# A nanobody interface on a bacterial antibiotic biosynthesis monooxygenase

The surface covered by the nanobody on its target, a bacterial antibiotic biosynthesis monooxygenase, comprised hydrophobic strand residues, a helix bearing charged side chains, and the adjoining loops. All structures and binding effects described here were computed, and none was measured.

Target sequence: MMTIAATPRPPYYAVIFTSLRTDVDDGYGETAEAMVALAEQQPGFLGVESAREGLGITVSYWRDLEAIRHWKQQVDHREAQRRGRQDWYSAFKTRIALVERDYGLERDGGSEPDQALAQSQNQQ

Starting nanobody: QLQLVESGGGLVQAGGSMRLSCAASGTFTPSEMGWHRQAPGKQRELVAKIILKSTTYDDSVKGRFTISRDNTKNTVYLQMNSLKVEDTAVYYCAALSLQNPGEEYWGQGTQVTVSS

Numbering is sequential along each chain and follows no antibody scheme. Initially, CDR1 met target Tyr13, Asp64 and Leu65, CDR2 lay around target Pro11, and CDR3 reached from the strands to the helix. Each variant was built on the current lead and compared with it.

## Contacts across the three CDRs

The variant E32G/I51L changed CDR1 Glu32, which packed against target Tyr13, Asp64 and Leu65 and hydrogen-bonded to Tyr13 and the Leu65 backbone, and CDR2 Ile51, which touched target Pro11. It was flagged as probably looser than the starting design. No reliable pose emerged, although glycine could not have supplied the glutamate's side-chain hydrogen bonds.

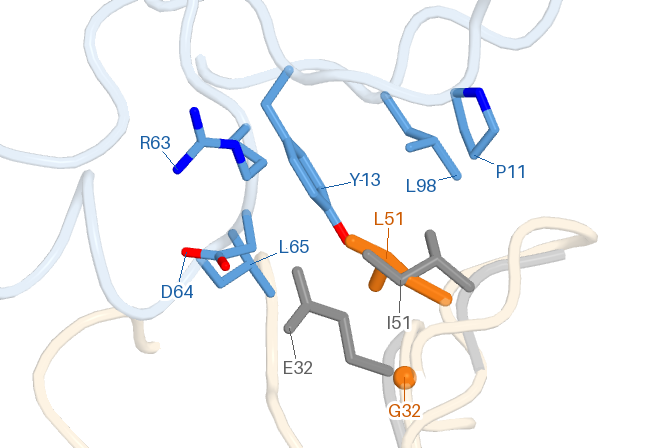
E32G/I51L laid onto the earlier pose, with old side chains gray, new ones orange, and target residues including Pro11, Tyr13 and Leu65 blue. The close-ups each come from a single predicted structure, whose polar contacts are dashed; a bond that most other predictions lack is treated as absent in the text.

In CDR3, P101V/E104T replaced a proline resting on target Ile96 and a glutamate that paired with target Arg69 but lay near Glu66. The prediction was annotated as strongly affinity-enhancing, and this variant became the current lead. Val101 reached target Leu65, Ile68 and Ile96, while Thr104 only grazed Glu66. Broader hydrophobic packing, relief of charge repulsion, or both may have contributed.

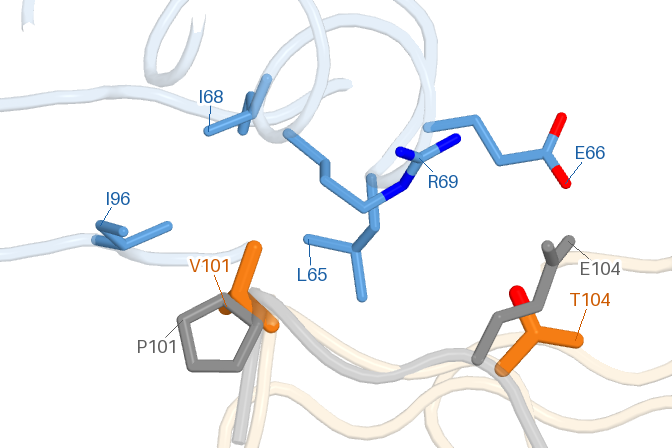
P101V/E104T beside target Leu65, Glu66, Ile68, Arg69 and Ile96.

S97D/L98V altered CDR3 Ser97, which brushed target Leu65, and binder Leu98, which lay against target Tyr13 and Ile96. The predicted effect on binding was neutral, and the lead was retained. Both positions kept their contacts. Elsewhere, binder Ile51 reached target Tyr13, and target Glu66 paired with binder Lys49 but approached binder Glu32, so gains and penalties may have cancelled.

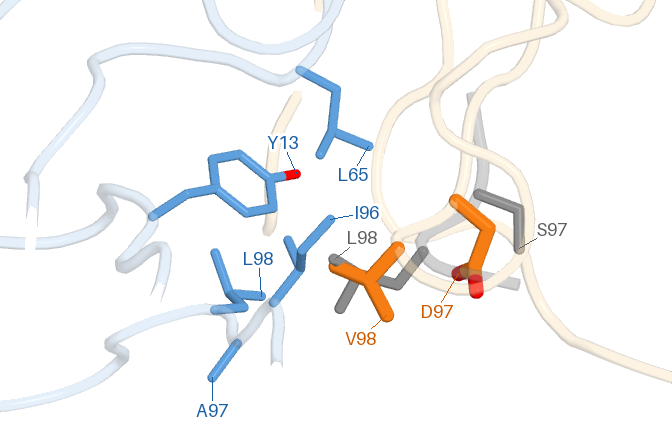
S97D/L98V with target Tyr13, Leu65 and Ile96.

G102N added a side chain to a CDR3 glycine that scarcely met target Arg69. It was flagged as probably indistinguishable from the current lead and was not kept. Target Arg69 gained a backbone hydrogen bond with Asn102 and a hydrogen bond with binder Thr104, perhaps offset by binder Val101 leaving target Leu65.

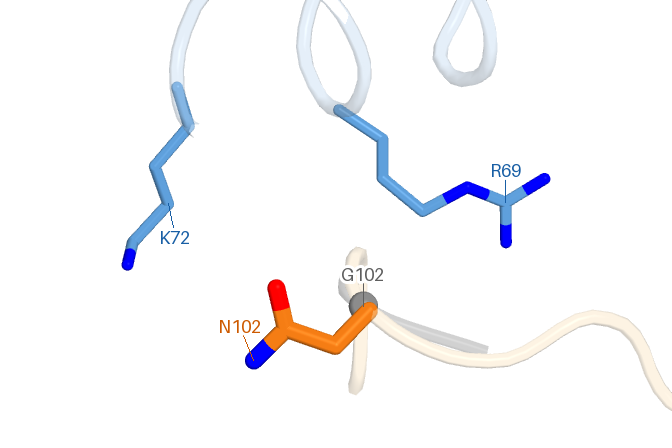
G102N near target Arg69 and Lys72.

In CDR2, K49R/L52I replaced a lysine salt-bridged to target Asp64 and a leucine touching target Pro11, Leu98 and Glu100. The computed annotation was strongly affinity-reducing. Both new residues kept those partners, although binder Val101 lost target Leu65. That loss had been tolerated with G102N, so the contacts did not explain so large a decline.

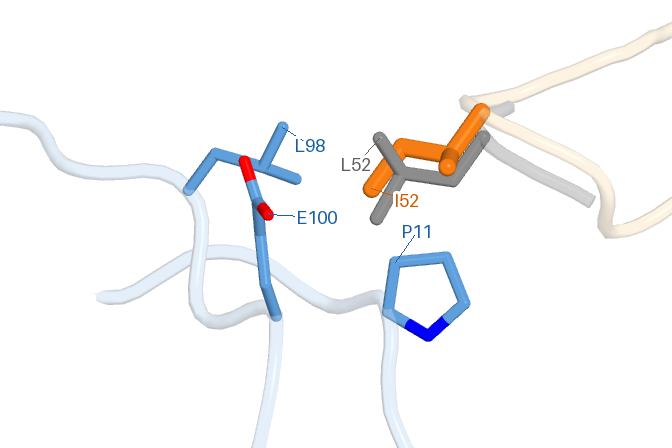
L52I against target Pro11, Leu98 and Glu100.

## Around target Tyr13 and Leu65

E32L/I51Y exchanged the glutamate bonded to target Tyr13 and Leu65 and the isoleucine beside target Pro11. The predicted effect on binding was strongly negative. The complex could not be modelled with confidence; lost hydrogen bonds and crowding by tyrosine were both plausible causes.

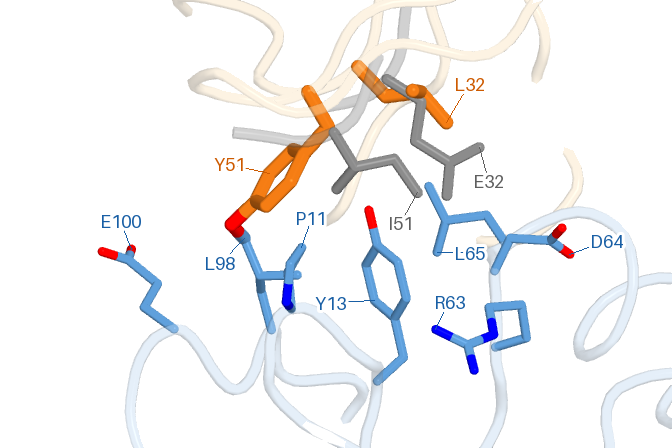
E32L/I51Y with target Pro11, Tyr13, Asp64 and Leu65.

S97K/L98D placed charges where serine had skimmed target Leu65 and leucine had covered target Tyr13 and Ile96. It was flagged as probably far looser than the current lead. Its placement was uncertain, but a carboxylate would be expected to suit that hydrophobic patch poorly, and the lysine may also have contributed.

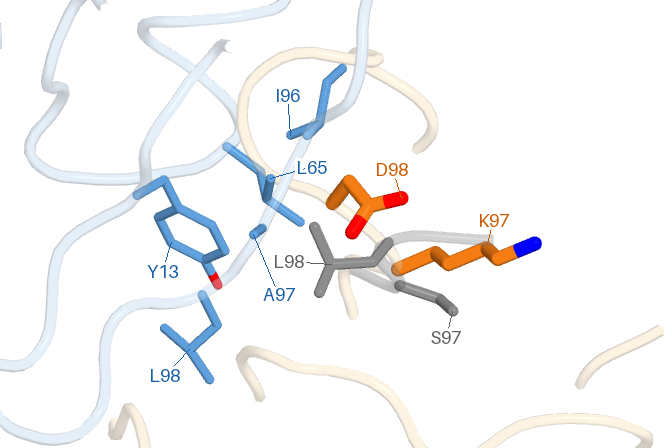
S97K/L98D laid onto the earlier pose, near target Tyr13, Leu65 and Ile96.

E32I/G102Y changed the glutamate at target Tyr13 and Leu65 together with the glycine near target Arg69. The prediction was annotated as strongly affinity-reducing, with no dependable pose. Isoleucine could not reproduce the glutamate's hydrogen bonds, though its effect was inseparable from that of the bulky tyrosine.

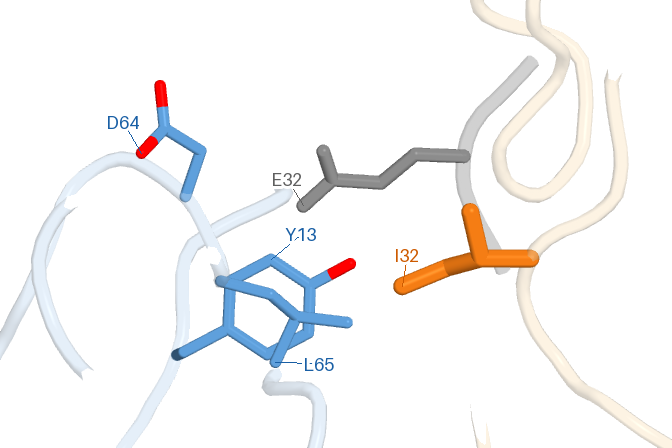
E32I beside target Tyr13, Asp64 and Leu65.

S31A removed a CDR1 hydroxyl from a residue hydrogen-bonded to target Tyr13. The modelled effect on binding was neutral, and serine was retained. Alanine made only glancing contact with target Tyr13 and Leu65, suggesting that this hydrogen bond contributed little.

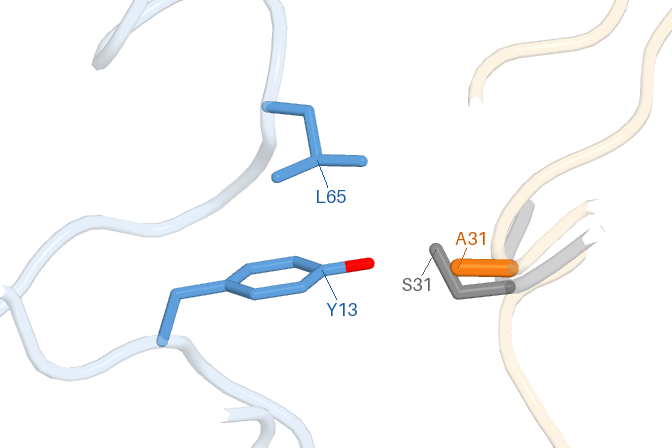
S31A with target Tyr13 and Leu65.

S97T added a methyl group to the CDR3 serine at the fringe of target Leu65. It was flagged as probably tighter and became the current lead. Thr97 itself still hardly touched the target, but binder Ile51 gained packing against target Tyr13. The β-branched residue may have acted indirectly, by adjusting how the loops sat.

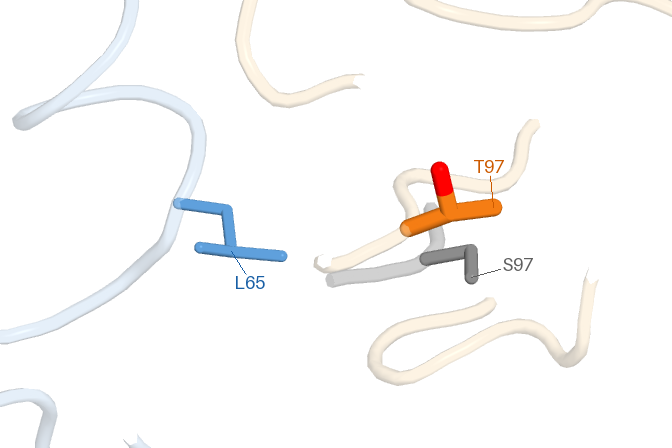
S97T next to target Leu65.

E32L/L96Y replaced the glutamate bonded to target Tyr13 and Leu65 and a CDR3 leucine lying on target Leu65 and Glu66. The computed annotation was strongly affinity-reducing. Without a trustworthy pose, the loss of polar bonds could not be distinguished from a poor fit of tyrosine against the helix.

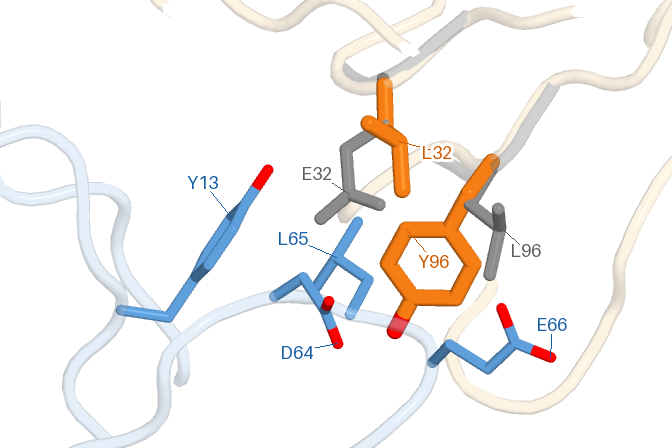
E32L/L96Y laid onto the earlier pose, with target Tyr13, Asp64, Leu65 and Glu66.

## The target helix and the Pro11 loop

L52A/G102D shortened the CDR2 leucine touching target Pro11, Leu98 and Glu100, and replaced the glycine bordering target Arg69. The predicted effect on binding was positive, and both mutations entered the current lead. Ala52 kept only target Pro11 and binder Val101 lost target Ile68, but Asp102 formed a salt bridge with target Lys72. This charge pairing plausibly outweighed the lost packing, although neither mutation was examined alone.

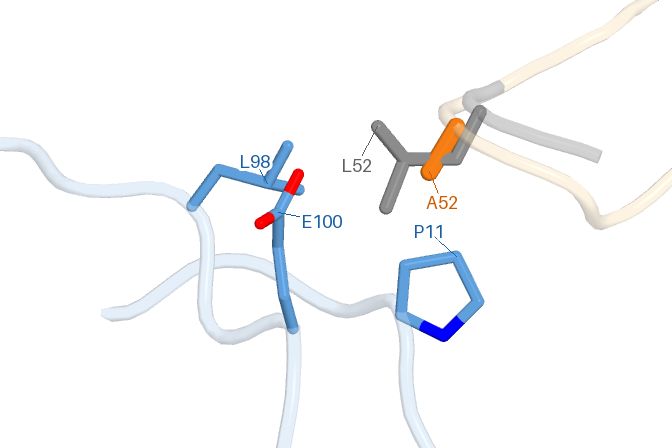
L52A with target Pro11, Leu98 and Glu100.

L96T put a smaller, polar residue in place of the leucine against target Leu65 and Glu66. It was flagged as probably looser than the current lead. Thr96 retained only Leu65, and binder Ile51 lost target Asp64, although binder Leu98 gained target Leu65. Threonine probably covered the helix less fully.

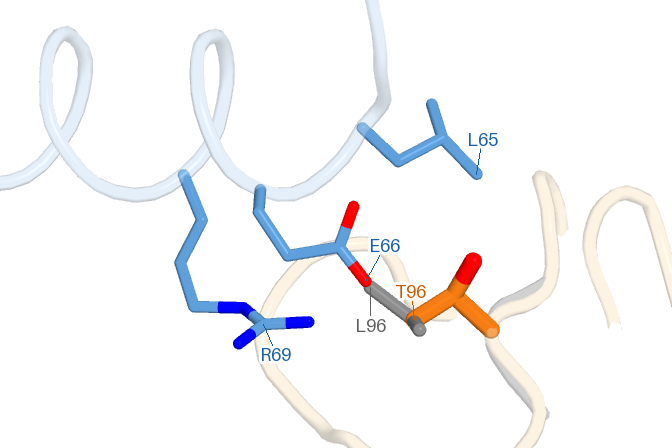
L96T beside target Leu65, Glu66 and Arg69.

V101W enlarged the CDR3 valine that now rested only on target Ile96. The prediction was annotated as affinity-reducing. Tryptophan spread over target Ile68, Arg69, Lys72 and Ile96, but the bridge from binder Asp102 to Lys72 disappeared. The extra packing apparently did not repay the displaced charge pair.

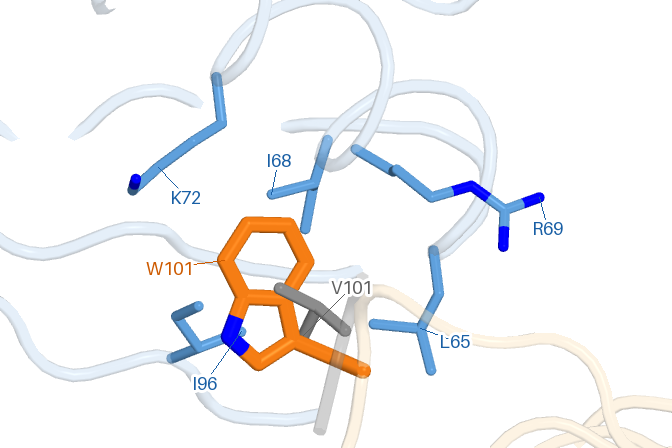
V101W among target Ile68, Arg69, Lys72 and Ile96.

I51V trimmed the CDR2 isoleucine, by then in contact with target Pro11, Tyr13 and Asp64. The computed effect on binding was negative. Valine kept Pro11 and Tyr13 but fell short of Asp64, suggesting that the extra reach of isoleucine mattered.

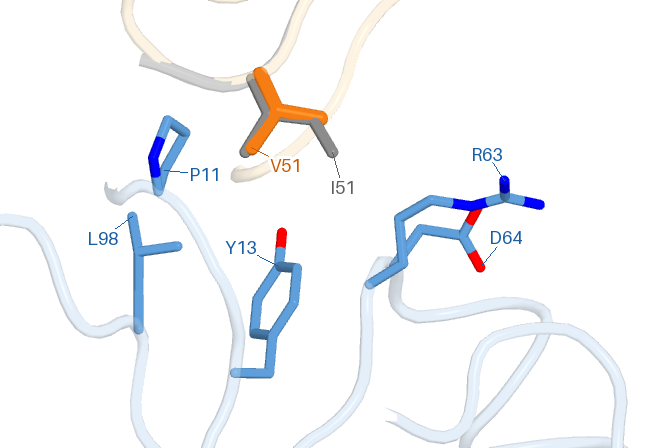
I51V with target Pro11, Tyr13 and Asp64.

L96K/T104V replaced the leucine on target Leu65 and Glu66 and the threonine now hydrogen-bonded to target Arg69. It was flagged as probably far looser than the current lead. Lys96 kept Leu65 and paired with Glu66, which parted from binder Lys49 and Glu32, while Val104 lost the hydrogen bond. One salt bridge had thus replaced another, perhaps at the added cost of partly burying a charge.

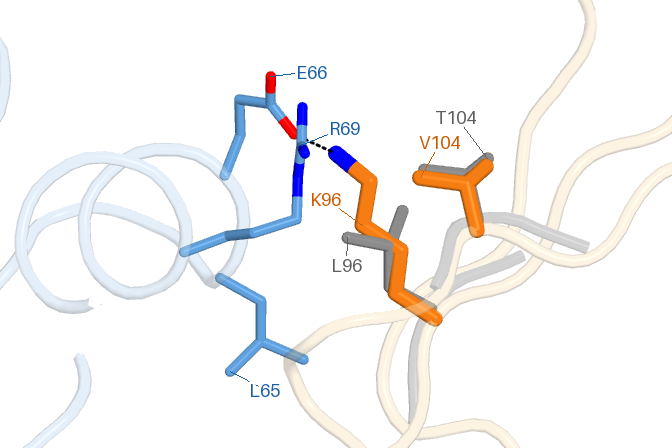
L96K/T104V against target Leu65, Glu66 and Arg69.

## The target strands and their neighbours

E32Y/L98W introduced aromatic rings at the glutamate bonded to target Tyr13 and Leu65 and the leucine covering target Tyr13 and Ile96. The computed annotation was strongly affinity-reducing. No convincing pose was found; crowding around Tyr13 and loss of the carboxylate were possible reasons.

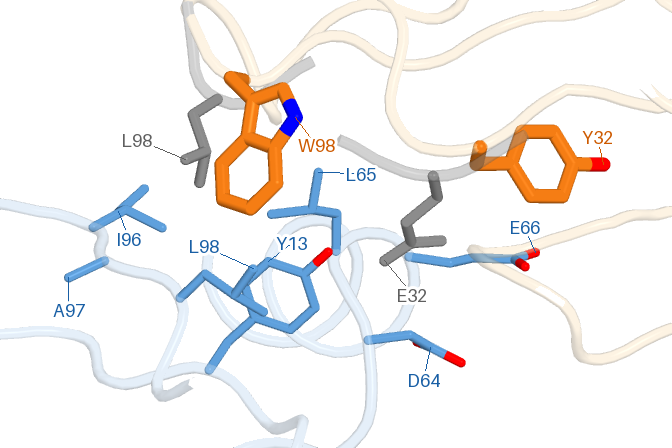
E32Y/L98W with target Tyr13, Asp64, Leu65 and Ile96.

L96Y/V101Q changed the CDR3 leucine on target Leu65 and Glu66 and the valine on target Ile96. The predicted effect on binding was strongly negative. The geometry remained unresolved, but larger, more polar side chains may have fitted poorly where aliphatic ones had packed.

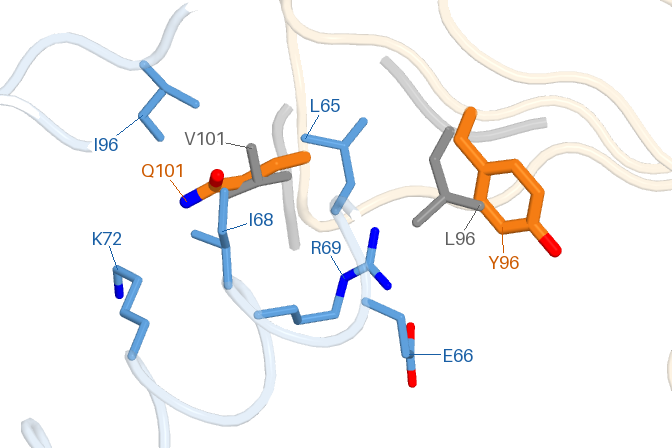
L96Y/V101Q near target Leu65, Glu66, Ile68 and Ile96.

In CDR2, A52L/K53E restored leucine in place of the alanine touching target Pro11 and reversed the charge of a lysine with no persistent target contact. It was flagged as probably indistinguishable from the current lead and was not adopted. Leu52 regained target Leu98 and Glu100, while Glu53 found no stable partner. Unless the mutations offset each other, that packing added little, which pointed to Asp102 as the likelier source of the earlier gain.

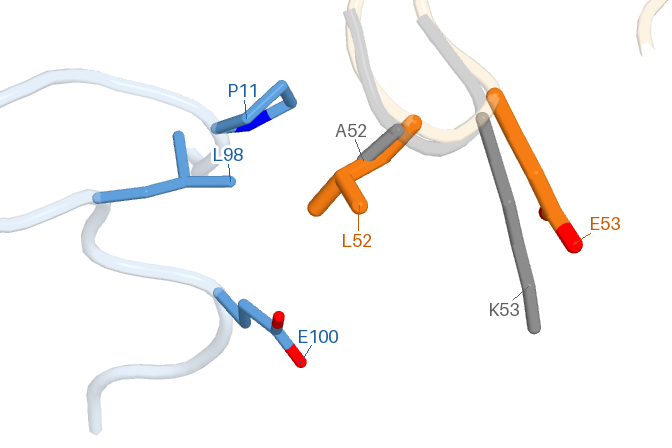
A52L/K53E with target Pro11, Leu98 and Glu100.

## The interface as a whole

The best design carried L52A/S97T/P101V/G102D/E104T. It was predicted to bind far better than the starting nanobody, and its interface was modelled with moderate confidence.

Final sequence: QLQLVESGGGLVQAGGSMRLSCAASGTFTPSEMGWHRQAPGKQRELVAKIIAKSTTYDDSVKGRFTISRDNTKNTVYLQMNSLKVEDTAVYYCAALTLQNVDETYWGQGTQVTVSS

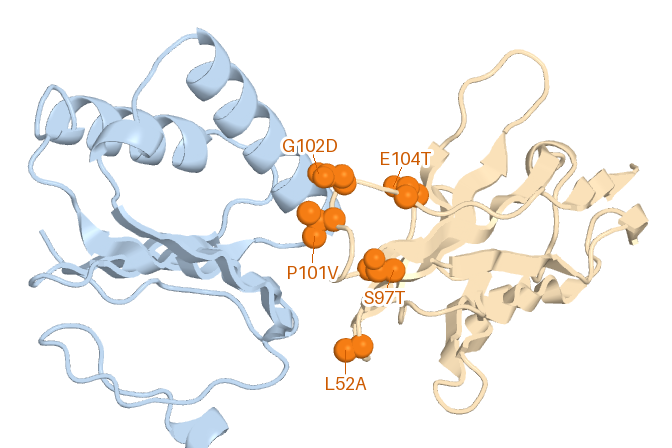
The final complex, with the target pale blue, the binder pale orange and side chains differing from the start as orange spheres.

The predictions favored a binder that surrounded target Tyr13, Leu65 and Ile96 with medium-sized aliphatic side chains: isoleucine at position 51, leucine at 96, leucine or possibly valine at 98, and valine at 101. They also favored keeping binder Glu32 hydrogen-bonded to target Tyr13 and the Leu65 backbone. Every variant lacking it ranked lower, although each carried a second mutation.

Around this centre, the preferred design paired binder Lys49 with target Asp64 and Glu66, binder Asp102 with target Lys72, and an uncharged binder Thr104 with target Arg69. Threonine was favored over serine at binder position 97, while positions 31 and 52 tolerated alanine. The predictions argued against shortening binder residues 51 or 96 and against tryptophan at 101. On the less direct evidence of paired mutations, they also disfavored charges or aromatic rings at 96 and 98, and the seemingly conservative K49R/L52I.